Designing a minibinder against a bacterial LysR substrate-binding domain-containing protein

The target is a bacterial LysR substrate-binding domain-containing protein, or possibly one domain of it: MLLESLPAAEMIQAGIDDLGRGVESVPALLVSIGAPRLRRLGLPIPDATIPHPELRLYEILRRESPDAAHSKYNALIRRLVSFERAAECAR

The starting binder is a helical miniprotein of 74 residues: SEEELSELLDEARSIKDGVEDEEDPEELKKRASDLKKKIEKFAKKNSNPVQIEFLKNQYDNIRESIKILIAAQN

The site is mostly helical, and the binder meets it with helices 1 and 3. On helix 1, L5 and L9 rest against target L55, and L9 also reaches H52 in a target loop. Further along, binder R13 and K16 form salt bridges with target E54, and binder E20 with target R37 and R85. On helix 3, F54 lies among target E54, L55, Y58 and Y73. Around it, binder V50 and E53 meet target Y58 and R62, binder Q51 touches target L55, and binder N57 and N61 hydrogen-bond to target H70 and N74, respectively.

Nothing here is measured: all structures and binding effects are computed predictions. Each variant is built on the running best, initially the starting binder, and compared with it.

The first variant is S6→F, at a helix 1 serine that only grazes target H52. Computed binding goes down sharply. The phenylalanine lies against H52, but binder L9 loses its contact with that histidine, and binder K16 loses its salt bridge to target E54. The large ring probably makes room for itself at its neighbours' expense.

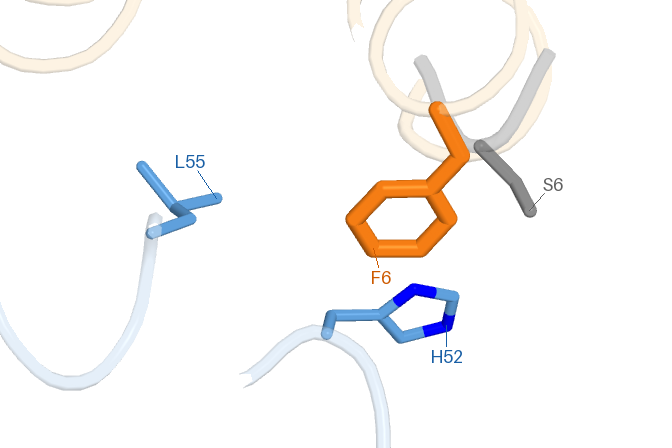
S6→F beside target H52 and L55, with the old side chain gray, the new one orange and target residues blue. Only one of the repeated predictions is pictured each time, with dashes for its possible hydrogen bonds; some don't hold up in repeat predictions, and the text doesn't count them.

The replacement E20→Q removes the charge from the helix 1 residue paired with target R37 and R85. This variant scores above the start and becomes the running best. The glutamine sits against target R37 and V81 and hydrogen-bonds to target E84, while binder D21 picks up a salt bridge to R37 and binder K16 loses its own to target E54. An amide can donate a hydrogen bond to E84, which a carboxylate would repel, and that may explain the gain.

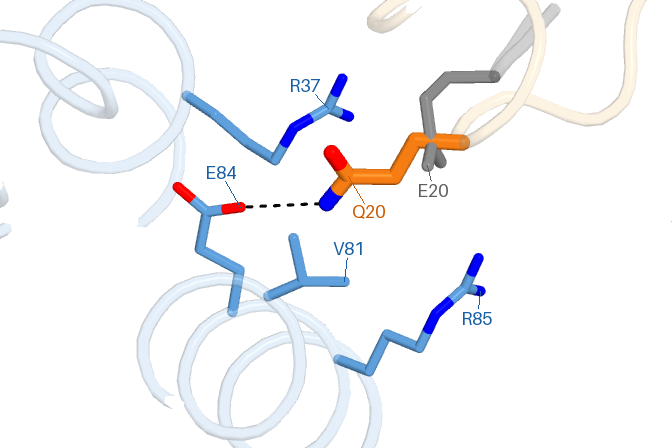
E20→Q with target R37, V81, E84 and R85.

Next, K16→E on helix 1 comes with E53→H on helix 3. The lysine now only brushes target Y73, whereas the glutamate lies along target Y58 and R62, hydrogen-bonding to the former and forming a salt bridge with the latter. The pair ranks far worse. Binder E16 has no lasting contact, H53 turns to hydrogen-bond with target H70, and binder L9 leaves target H52. Losing the bridge to R62 is a plausible cause, though the replacements are not tested separately.

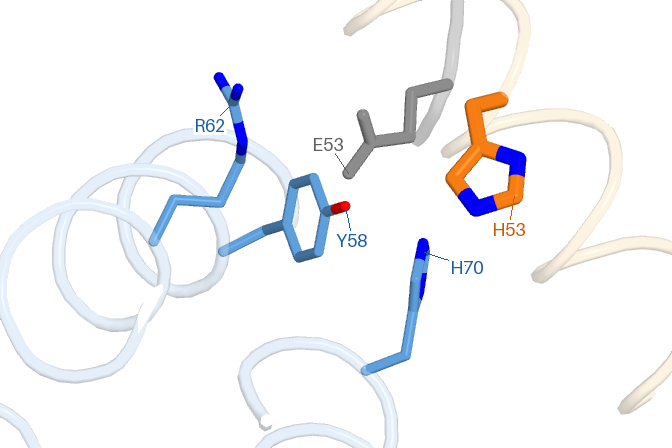
E53→H with target Y58, R62 and H70.

Another variant combines E27→D, on helix 2 and out of contact, with V50→I, at the helix 3 valine touching target Y58 and R62. Computed binding is essentially unchanged. Binder D27 stays off the target and I50 keeps the valine's partners, so the extra methyl group seems to add little. Neither is kept.

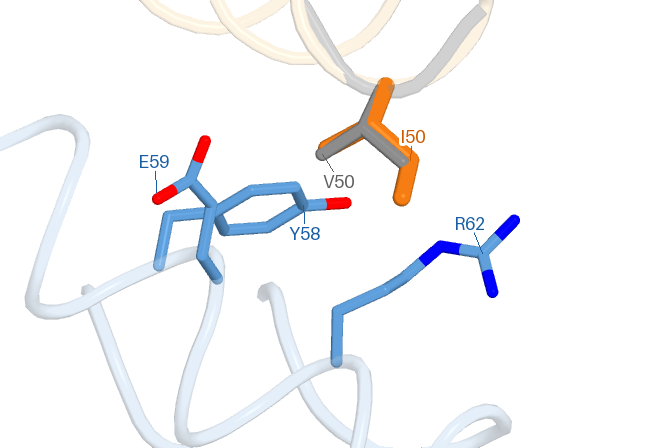
V50→I with target Y58, E59 and R62.

With Q20→L, a hydrocarbon replaces the binder amide that touches target R37 and V81 and bonds to E84. It scores below the running best. Leucine retains only the R37 contact, and a new backbone hydrogen bond between binder D17 and target R37 does not make up the difference. This charged patch appears to prefer a side chain that can donate a hydrogen bond.

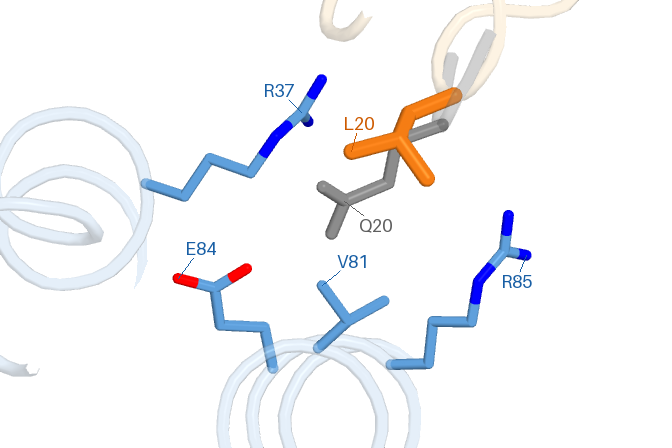
Q20→L with target R37, V81, E84 and R85.

The replacement S6→T returns to the binder serine at the edge of target H52. The variant ranks about level and is set aside. Threonine leans on H52 and hydrogen-bonds to it, while binder R13 gains a hydrogen bond to the backbone of target S32 and closer contact with target E54. A small hydroxyl side chain seems to fit, but added contacts need not improve predicted binding.

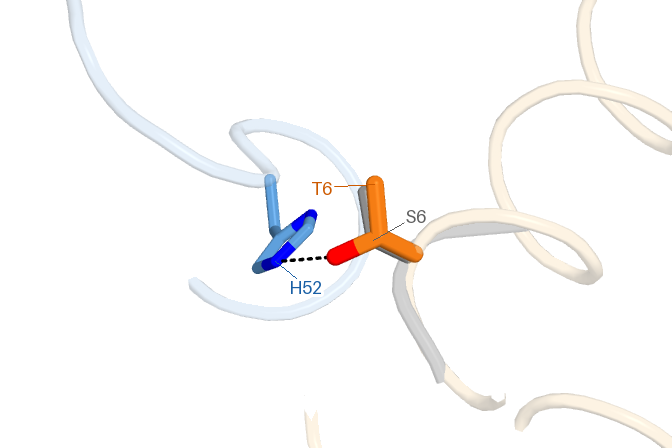
S6→T beside target H52.

In D21→W, tryptophan replaces the helix 1 aspartate that forms a salt bridge with target R37. The result is a large drop in computed binding. The tryptophan finds no stable partner, and binder Q20 loses both its contact with target R37 and its hydrogen bond to target E84. The aspartate may therefore hold this whole polar cluster in place.

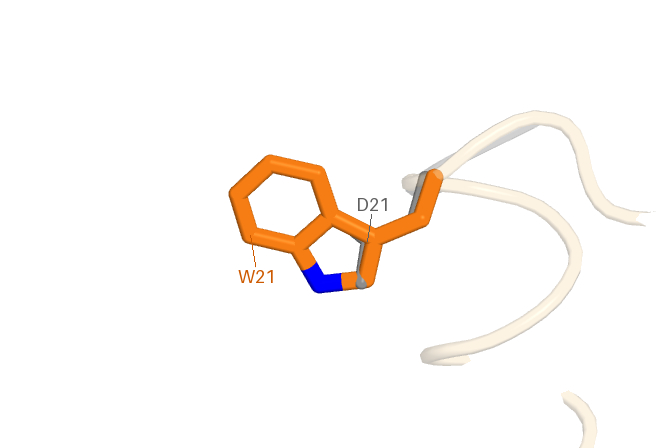
D21→W, with the old binder laid onto the new pose and no target residue near enough to draw.

Next comes E53→F, at the binder glutamate that engages target Y58 and R62. It scores far below the running best. The ring leaves both partners for target H70, although binder D17 and Q20 gain hydrogen bonds to target R37. Histidine shifts the same way, and this single replacement strengthens the inference that an acid facing R62 matters.

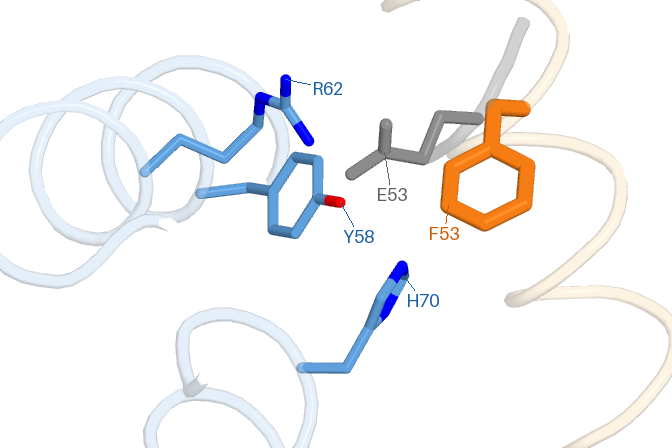
E53→F with target Y58, R62 and H70.

On helix 3, Q58→V changes a glutamine in marginal contact with target Y73. The ranking hardly moves, and the glutamine stays. Valine makes no persistent contact, which suggests that the original one contributes little.

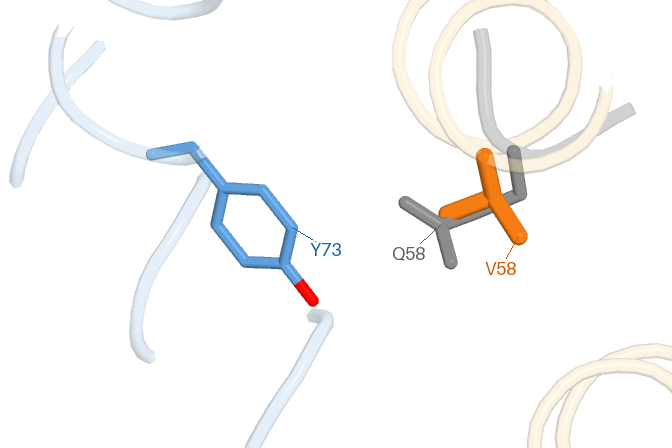
Q58→V near target Y73.

The neighbouring replacement, Y59→H, alters a binder tyrosine with no regular partner on the target. Computed binding holds steady, and the running best is unchanged. The histidine also stays clear of the target, and a new hydrogen bond from binder Q20 to target R37 brings no evident benefit.

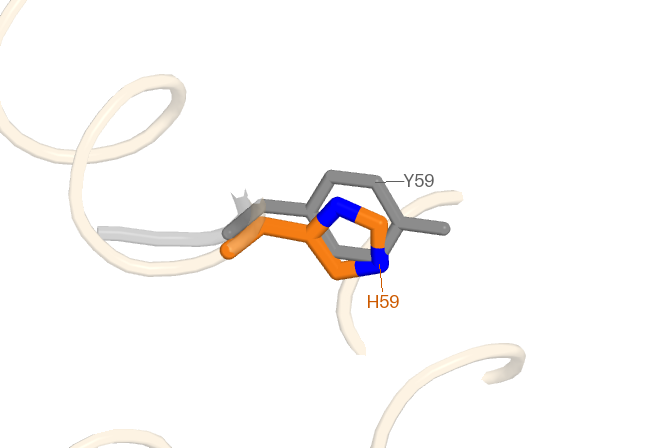
Y59→H, with no target residue near enough to draw.

A further variant joins R13→F and N57→D. In the running best, binder R13 pairs with target E54 and hydrogen-bonds to the backbone of target I33, while binder N57 touches and hydrogen-bonds to target H70. Together the replacements rank far worse. Binder F13 only skims I33 and E54, whereas D57 preserves the H70 contacts. The arginine's lost polar interactions are the likelier cause, but the new charge at position 57 could contribute.

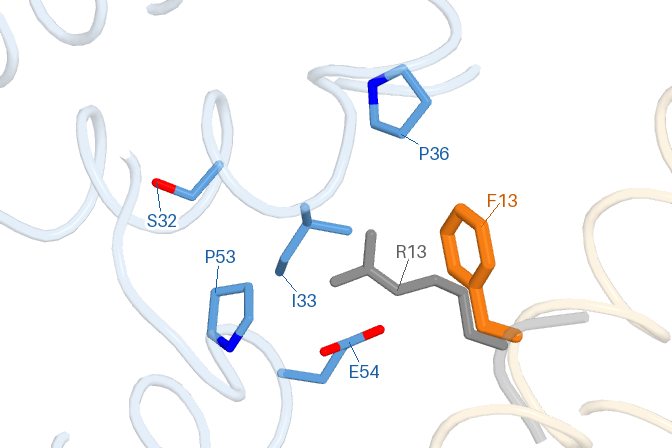
R13→F with target S32, I33, P36, P53 and E54.

The replacement E53→D shortens the binder acid that hydrogen-bonds to target Y58 and pairs with target R62. It scores on a par with the running best and is not adopted. Aspartate keeps the salt bridge but gives up Y58, while binder S6 and R13 gain hydrogen bonds to target H52 and the S32 backbone, respectively. Set beside histidine and phenylalanine, this suggests that charge matters more here than contact with the tyrosine.

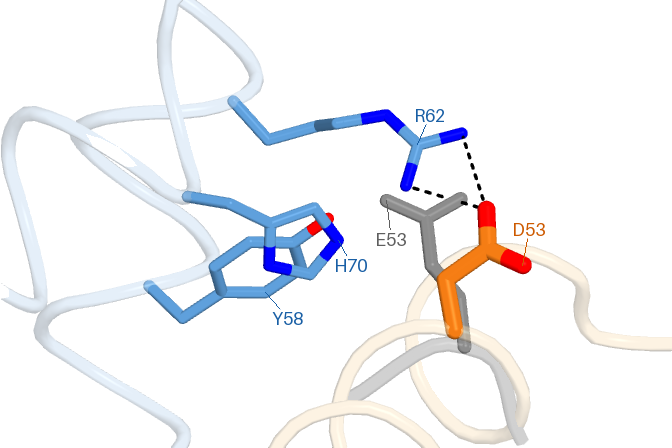
E53→D with target Y58, R62 and H70.

Near the start of helix 1, L5→F enlarges a leucine that now makes only light contact with target L55. Computed binding falls steeply. The ring settles against L55, but binder L9 loses target H52. As at position 6, extra bulk seems to disturb the fit of L9.

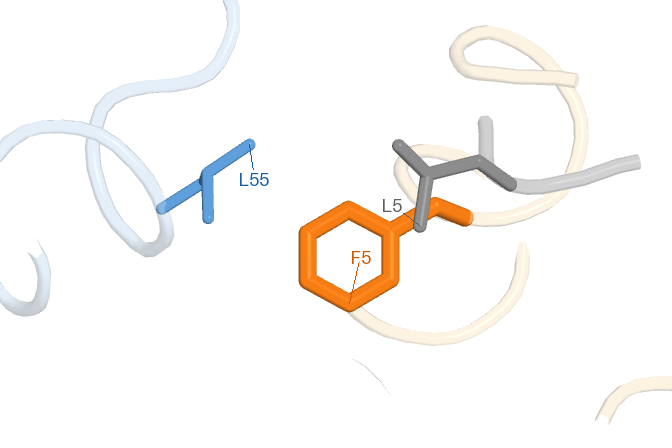
L5→F beside target L55.

The next variant pairs D17→N, at a helix 1 aspartate salt-bridged to target R37, with S33→A, at a helix 2 serine off the interface. It ranks better, and both replacements enter the running best. Binder N17 only grazes R37, and A33 has no target partner, so the contacts do not explain the gain. Alanine may stabilize its helix, or asparagine may ease repulsion with binder D21, but neither can be credited alone.

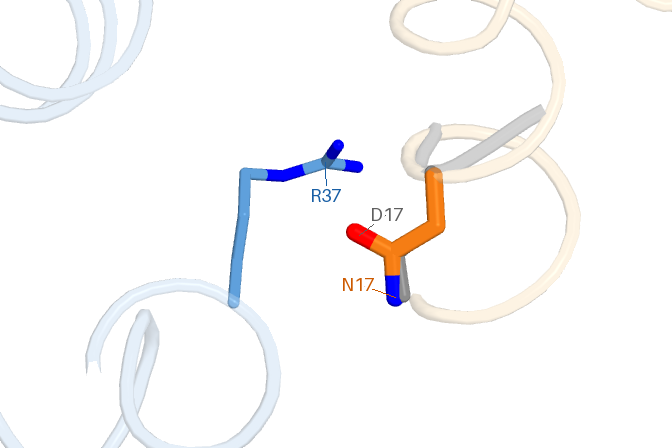
D17→N beside target R37.

On this background, R13→V and Q20→I replace the binder arginine paired with target E54 and the glutamine that meets target R37, V81 and E84. The variant scores far below the running best. Valine scarcely reaches E54, isoleucine has no lasting contact, and binder D21 loses its salt bridge to R37. Stripping polar interactions from helix 1 probably accounts for the fall, and both new residues are β-branched, which helices tend to disfavour. Their separate shares are unknown.

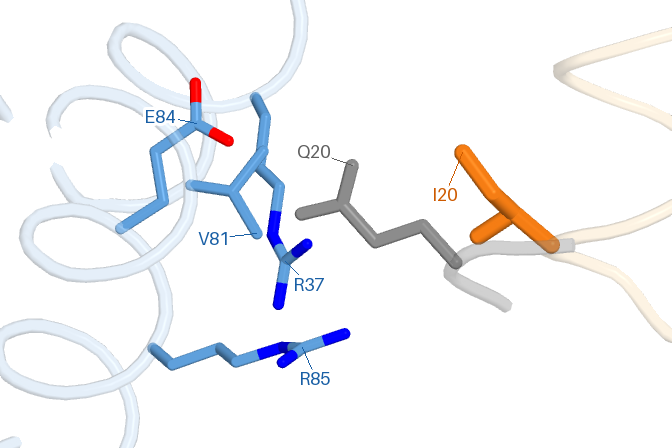
Q20→I with target R37, V81, E84 and R85.

With N57→F, an aromatic ring replaces the helix 3 asparagine that touches and hydrogen-bonds to target H70. Computed binding goes up, making this the running best. The hydrogen bond is gone, but the ring nestles among target Y58, H70, Y73 and N74. It likely covers a largely aromatic surface that asparagine is too small to fill.

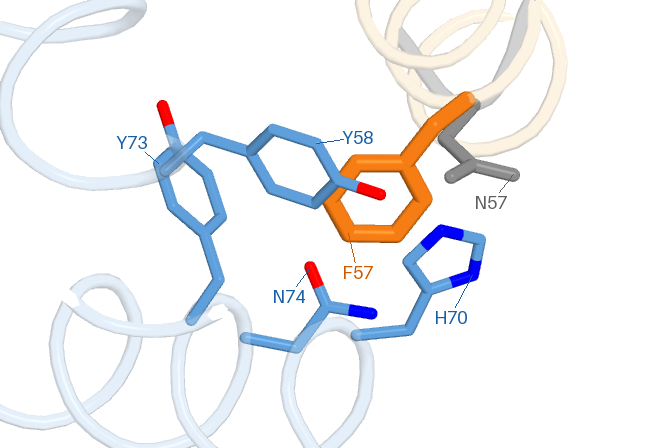
N57→F with target Y58, H70, Y73 and N74.

Then L8→A, at a helix 1 leucine out of contact, is combined with V50→I, at the binder valine against target Y58 and R62. The variant ranks about the same, and neither replacement is kept. Binder A8 stays off the target, I50 touches Y58 but no longer R62, and binder Q51 gains contact with target L55. Position 50 again seems to accept either side chain.

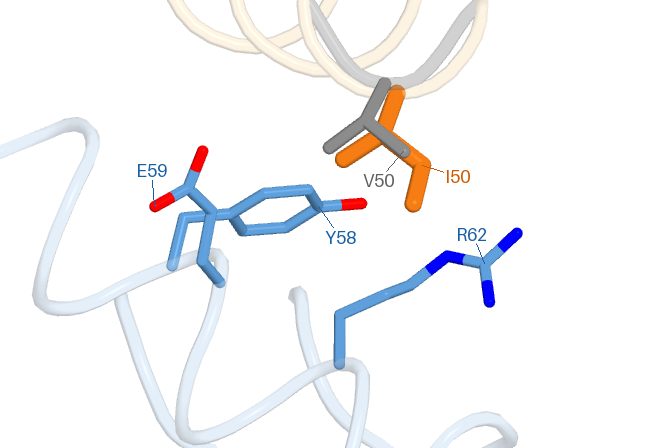
V50→I alongside target Y58, E59 and R62.

The best design overall carries D17→N, E20→Q, S33→A and N57→F. It ranks far better than the start, and its interface is predicted with confidence.

Its sequence is: SEEELSELLDEARSIKNGVQDEEDPEELKKRAADLKKKIEKFAKKNSNPVQIEFLKFQYDNIRESIKILIAAQN

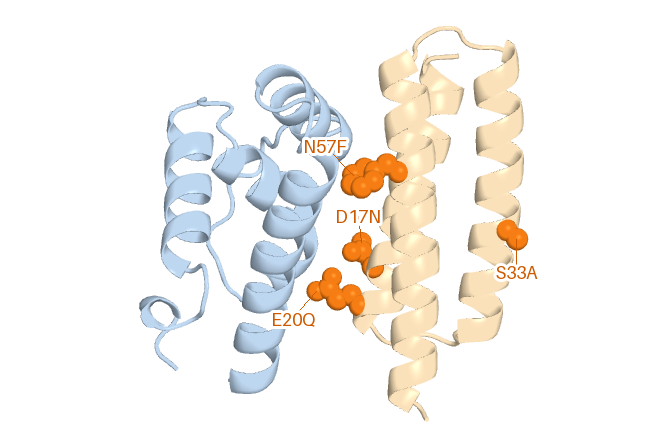
The whole final complex, with the target pale blue, the binder pale orange and the side chains that differ from the start as orange spheres.

For this target, the predictions favour a nonpolar centre bordered by well-matched polar groups. On binder helix 3, that means aromatic rings at positions 54 and 57, covering the surface around target L55, Y58, H70 and Y73. Beside them, binder position 53 does best with an acid, glutamate or aspartate, facing target R62, and position 50 takes valine or isoleucine. Binder N61 adds a hydrogen bond to target N74, though its role, like those of binder F54 and L9, is inferred from contacts and never tested by replacement.

On helix 1, the predictions favour leucine at position 9 against target H52 and L55, serine or threonine at 6, and arginine at 13 opposite target E54. Glutamine at 20 suits the patch formed by target R37, V81 and E84, with aspartate at 21 pairing with R37. They disfavour bulky rings at binder positions 5 and 6, loss of the acid at 53, and hydrophobic side chains at 20, 21 and probably 13. Added bulk helps computed binding where it fills a matching surface, and tends to hurt where it removes a salt bridge or displaces a neighbour.